A methionine lies midway along one helical face of a cell wall hydrolase from Acutalibacter muris, with tyrosines nearby and glutamates toward the edges. That face is the site for a 66-residue helical minibinder. Every structure and binding outcome here is computed by a structure prediction model, not measured.

Target: MYGAPPSAEVSAPAASMAPAPTPAATPEPEPVSRYAAVELTEEDAYTLACLVYHEARGEPFEGQAAVVEVVFNRCLSDAFPDTVEEVVFQKYGDVWQFSPAPYLYTAEPSEVQYSAVMYAYNAEEPVVTPETVFFSTEPYNEHITAIIGNHYFCEIGG

Starting binder: DMKEMFKEYAKEAEELLKKNPEKAEEVKEYYEKAKEIYEKYGDSNLRKLVMAILFLNRVIKKLRKQ

At the start, the binder's first helix sets M2, M5 and Y9 along the target's E111 to N122 stretch. Its third helix contributes L46, R47, V50, M51, L54 and K61. Each mutant is compared with the reference, meaning the best design so far, and every swap is in the binder.

What happens with D1→H, Y9→R, M51→N and L54→E? Prediction: binding is much weaker. The model cannot place this mutant reliably, so its contacts are unknown. In the reference, Y9 hydrogen-bonds to the target's N122, and L54 rests against L40, E42 and M118. Putting an acid beside E42 is a plausible cost, though the swaps cannot be separated.

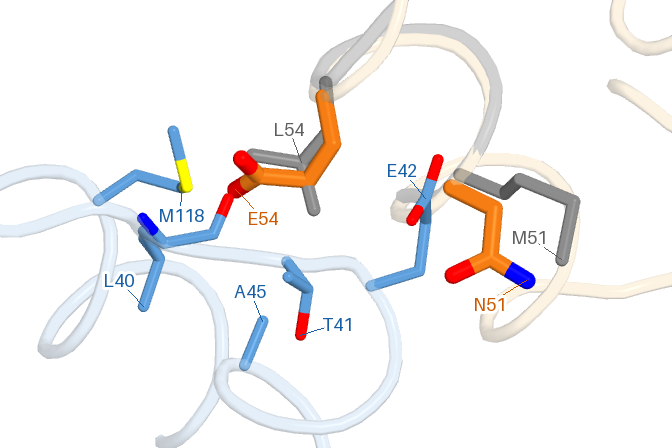
L54→E and M51→N overlaid on the reference pose near L40, E42 and M118, with old side chains gray, new ones orange and target residues blue. The close-ups each come from a single predicted structure, whose polar contacts are dashed; the text counts only contacts that most of the models share.

What does M51→K do alone? Prediction: binding is stronger. Lysine lies against the target's E42 as methionine did, and binder K61 gains a hydrogen bond to Y121. A positive tip on a long, flexible chain probably suits the acidic neighbor. This mutant becomes the reference.

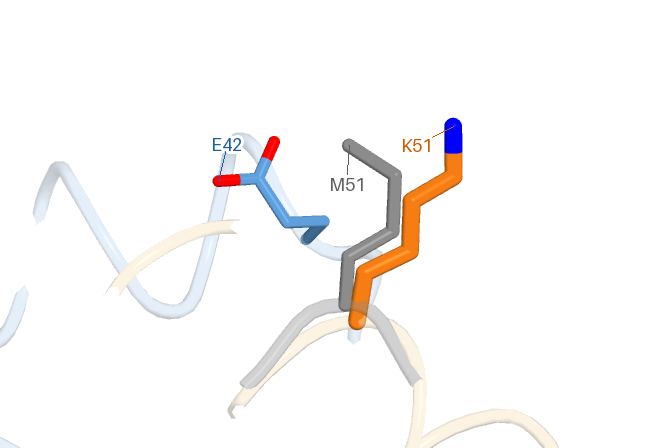
M51→K beside the target's E42.

How does N57→Y fare? Prediction: the mutant binds more weakly. The asparagine only grazes the target's Y121 and N122, whereas the tyrosine settles against Y121. However, binder K61 loses its bond to Y121 and L46 leaves S110, so the ring may disturb more than it adds.

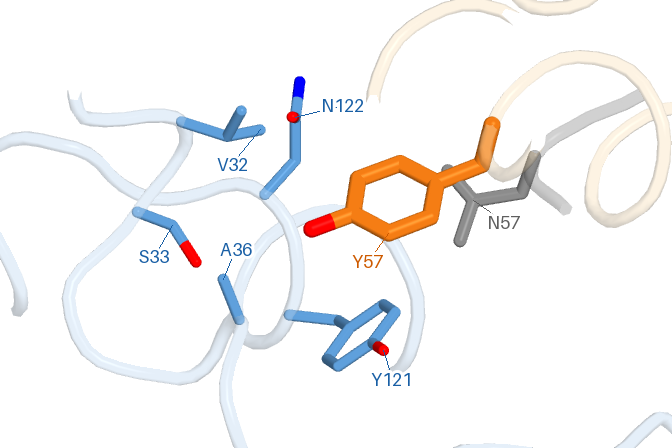
N57→Y near the target's A36, Y121 and N122.

What about L46→R, R47→F, N57→D and R58→F? Prediction: binding weakens sharply. No dependable pose emerges. Phenylalanine cannot reproduce R47's salt bridge with the target's E42, and arginine brings a charge to where L46 meets S110, E111 and Y114. Either could contribute.

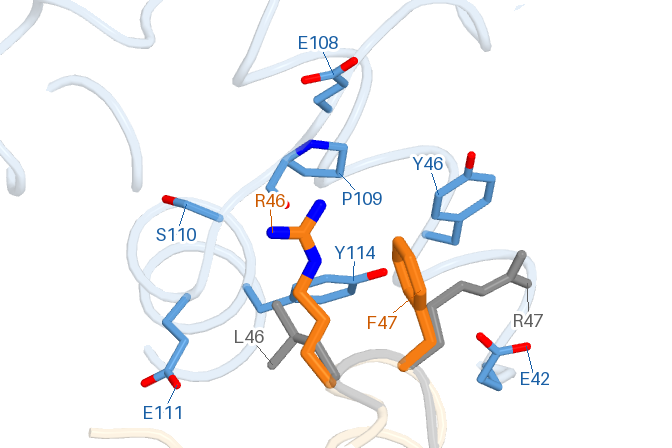
R47→F and L46→R on the reference pose, near the target's E42, Y46, E111 and Y114.

And Y9→F with V50→E and R64→K? Prediction: much weaker binding. The binder's placement is again uncertain. Position 9 gives up its hydrogen-bonding hydroxyl, while R64 had only brushed the target's E30. The likeliest culprit is V50→E, which puts a charge where valine presses on the target's Y114 ring.

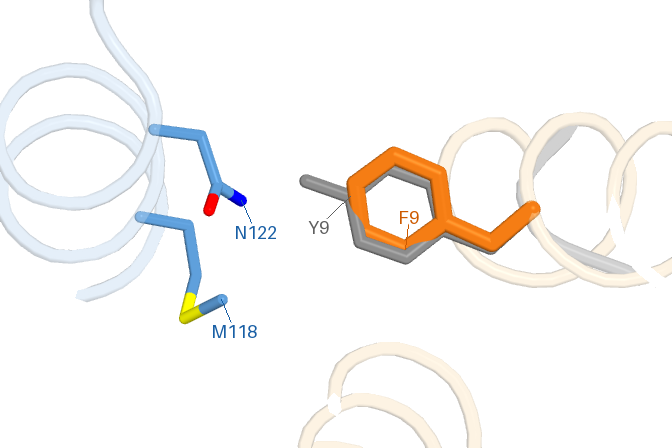
Y9→F on the reference pose, beside the target's M118 and N122.

What comes of M2→F, in the first helix? Prediction: binding is weaker. Phenylalanine keeps contact with the target's E111, Y114 and S115 and reaches M118 too. But the backbone hydrogen bond to E111 disappears, as does binder L46's contact with S110. The rigid ring may shift how the helices sit.

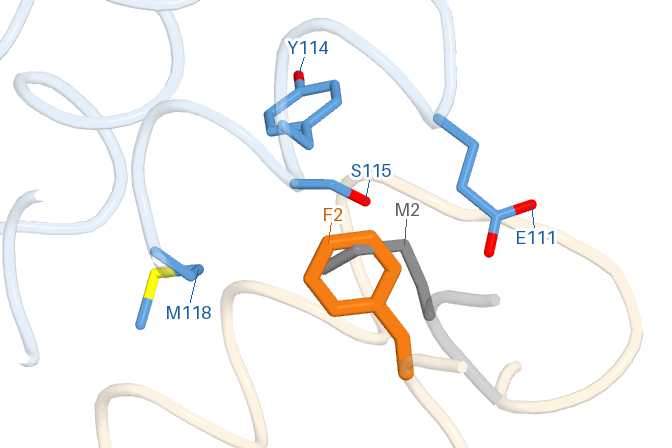
M2→F among the target's E111, Y114, S115 and M118.

How do L46→N, R47→S, L54→R and N57→T work together? Prediction: binding is far weaker. The model finds no convincing arrangement. Serine cannot replace R47's salt bridge to the target's E42, and the leucines that covered Y114 and M118 both turn polar. Losing that nonpolar cover may be part of the cost.

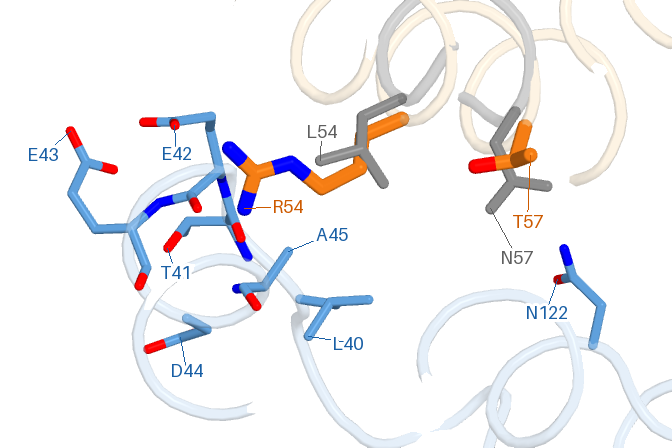
L54→R and N57→T on the reference pose, near the target's L40, E42 and N122.

What does K51→W bring? Prediction: this single swap makes binding much weaker. Tryptophan still touches the target's E42, so the contacts alone do not explain the drop. A bulky, neutral ring is presumably a poorer partner for glutamate than lysine is.

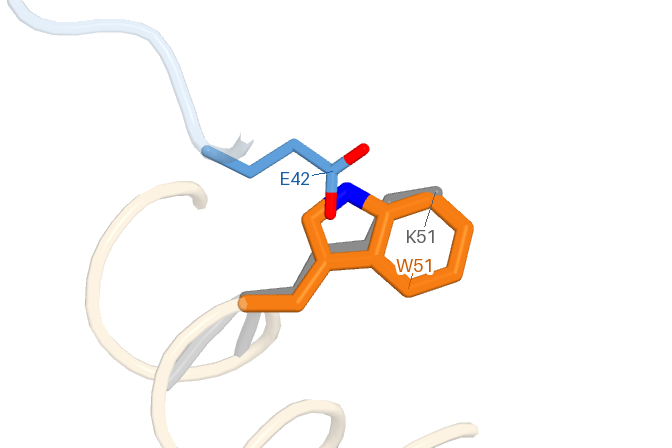
K51→W beside the target's E42.

What follows from D1→G, V50→I and R58→Q? Prediction: weaker binding. Position 1 still skims the target's E111, isoleucine meets Y114 as valine did, and position 58 has no lasting partner before or after. These contacts offer no clear reason for the loss.

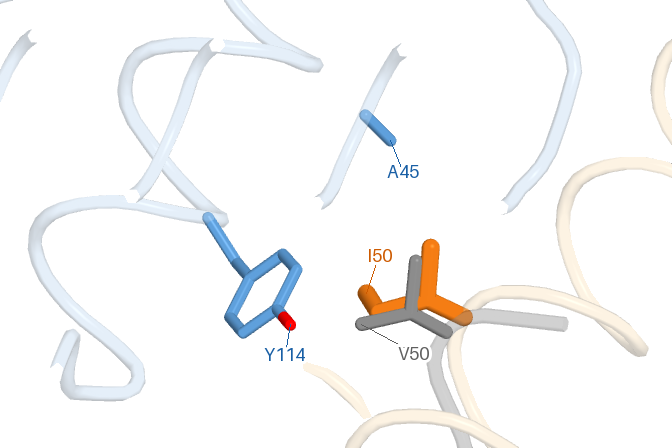
V50→I near the target's A45 and Y114.

How about E8→K, L17→M and L46→P? Prediction: binding strengthens. Proline keeps the target's E111 and Y114 but releases S110, K8 just reaches E124, and position 17 stays out of the interface. Elsewhere in the binder, M2 trades E111 for M118, Y9 rests on N122 without its hydrogen bond, and R47 lies closer against E42.

Proline often suits the start of a helix, and K8 reverses a charge facing an acidic target, but neither is tested alone. All three swaps enter the reference.

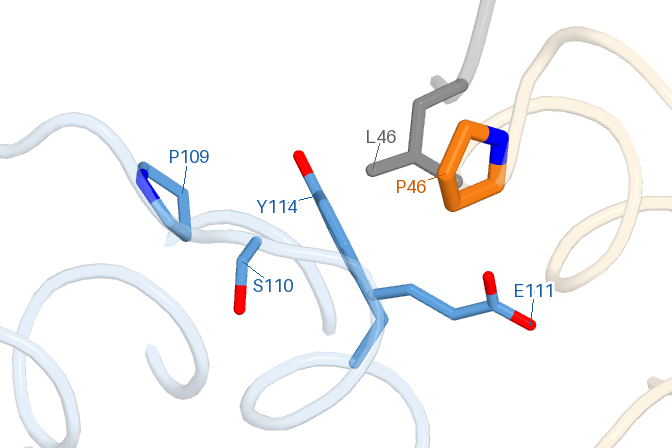
L46→P near the target's S110, E111 and Y114.

What does D1→M do at the binder's tip? Prediction: binding is essentially unchanged. Aspartate sits near the like-charged E111 of the target, while methionine lies against F61 and Y119. The chemistry looks more comfortable, but a mobile chain end may gain little from it. The reference keeps D1.

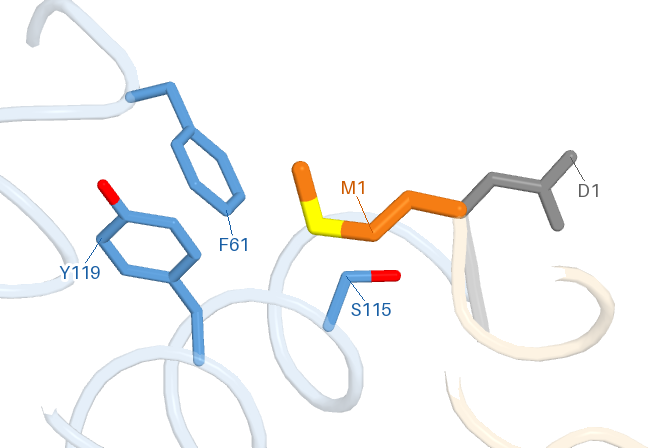
D1→M near the target's F61, S115 and Y119.

What happens with Y9→R, P46→E and V50→A? Prediction: binding becomes far weaker. There is no trustworthy pose to inspect. Y9's ring leaves the target's N122, glutamate arrives beside E111, and alanine offers less surface to Y114 and M118 than valine. Repulsion and poorer filling could both matter.

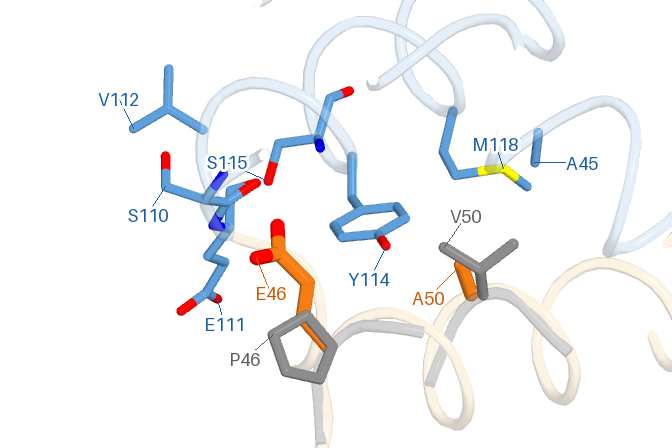
V50→A and P46→E on the reference pose, near the target's E111, Y114 and M118.

And M2→T, K61→V and R64→N? Prediction: the mutant binds much more weakly. Its position on the target is unresolved. In the reference, M2 spans Y114, S115 and M118, while K61 and R64 hydrogen-bond to the backbones of A36 and P31. Each replacement is shorter and may fail to reach.

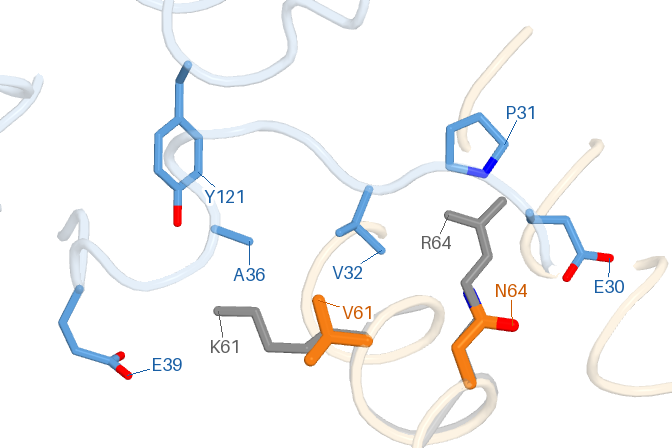
K61→V and R64→N on the reference pose, near the target's E30, P31 and A36.

What does R64→K do by itself? Prediction: binding stays about the same. Arginine touches the target's E30 and bonds to the backbone of P31, whereas lysine holds no consistent contact. Those loop interactions therefore seem to add little. The reference retains R64.

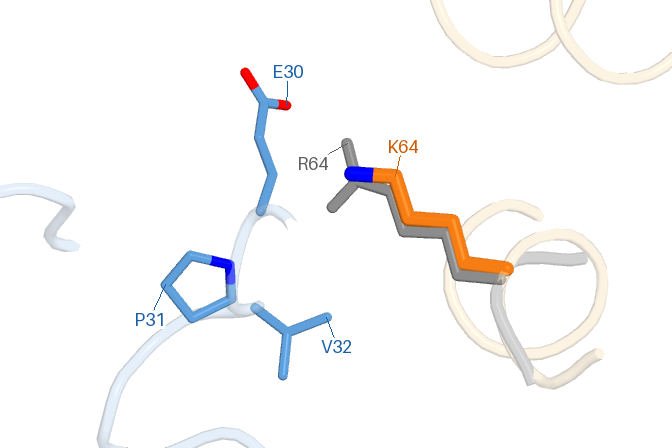
R64→K near the target's E30, P31 and V32.

What comes of D1→M, M2→L, Y9→F and K61→R? Prediction: stronger binding. M1 exchanges aspartate's awkward proximity to the target's E111 for contact with F61, S115 and Y119. L2 keeps methionine's partners and adds E111, and F9 rests on N122 as tyrosine did. R61 lies against A36 and Y121, replacing lysine's bond to the A36 backbone with hydrogen bonds to Y121 and N122.

Arginine's broad, branched tip plausibly helps bridge those residues, though no swap can take sole credit, and D1→M was neutral alone. All four carry into the new reference.

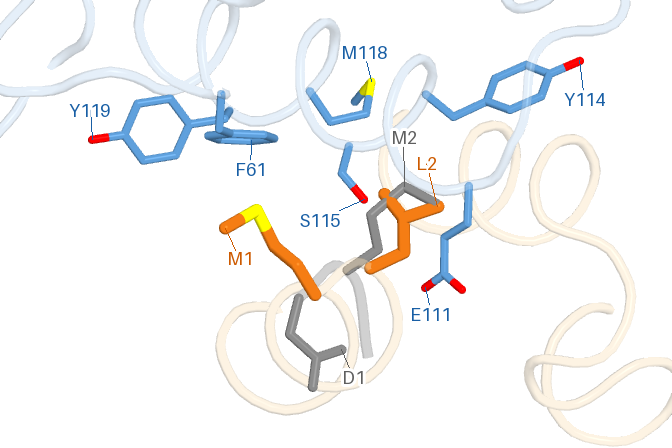
M2→L and D1→M near the target's F61, E111, Y114, S115, M118 and Y119.

How do L2→V, F9→M and L54→F fare? Prediction: binding is greatly weakened. The model settles on no reliable complex. Valine shortens L2's reach toward the target's Y114 and M118, and methionine removes the ring beside N122. Phenylalanine may also crowd the space L54 fills among L40, T41, M118 and Y121.

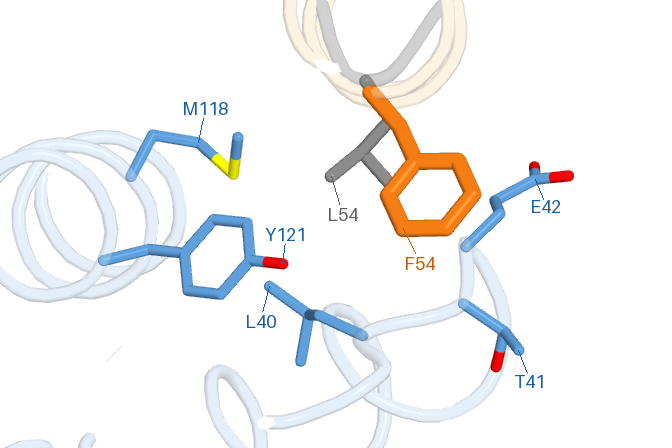
L54→F on the reference pose, among the target's L40, T41, M118 and Y121.

What about R47→K, V50→I and K51→Q? Prediction: much weaker binding. In the reference, R47 and K51 each form a salt bridge with the target's E42, and neither survives. K47 keeps only Y46 and Y114, while Q51 touches E42 without a charge. I50 adds A45 to valine's contacts, but binder P46 loses E111. The broken charge pairs are the likeliest explanation, although isoleucine may contribute.

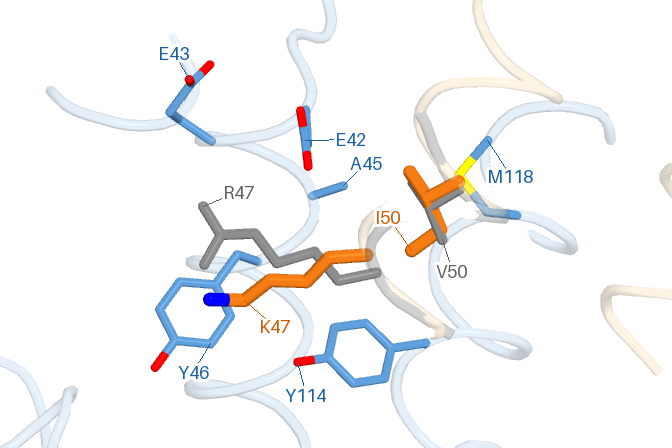
R47→K and V50→I near the target's E42, A45, Y46, Y114 and M118.

The best design overall carries D1→M, M2→L, E8→K, Y9→F, L17→M, L46→P, M51→K and K61→R. Its predicted binding is much stronger than the starting binder's, and its interface is modelled with confidence.

Final binder: MLKEMFKKFAKEAEELMKKNPEKAEEVKEYYEKAKEIYEKYGDSNPRKLVKAILFLNRVIRKLRKQ

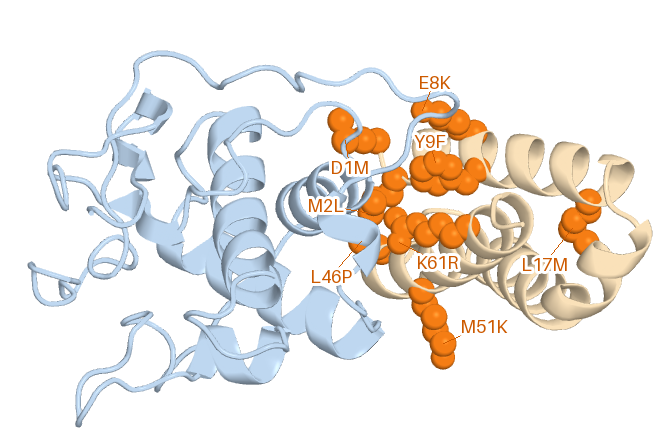
The whole final complex, with the target pale blue, the binder pale orange and side chains that differ from the start as orange spheres.

The predictions favor a nonpolar center of modest side chains. Binder L2, M5, P46, V50, I53 and L54 cover the target's Y114 and M118, with F9 against N122. Beside that center, the target's E42 is best served by positive partners, arginine at binder position 47 and lysine at 51. Toward Y121 and N122, the favored design uses hydrogen bonders, N57 and R61. Positions 1 and 64 appear more tolerant.

The predictions disfavor large rings at binder positions 2, 51 and 57, each of which weakens modelled binding alone. Mutants that put charges at 46, 50 or 54, resize V50 or L54, or replace R47 also do poorly, though always alongside other swaps. An added contact is no guarantee of a gain: what the model appears to reward is a close nonpolar fit, bordered by well-matched charges and hydrogen bonds.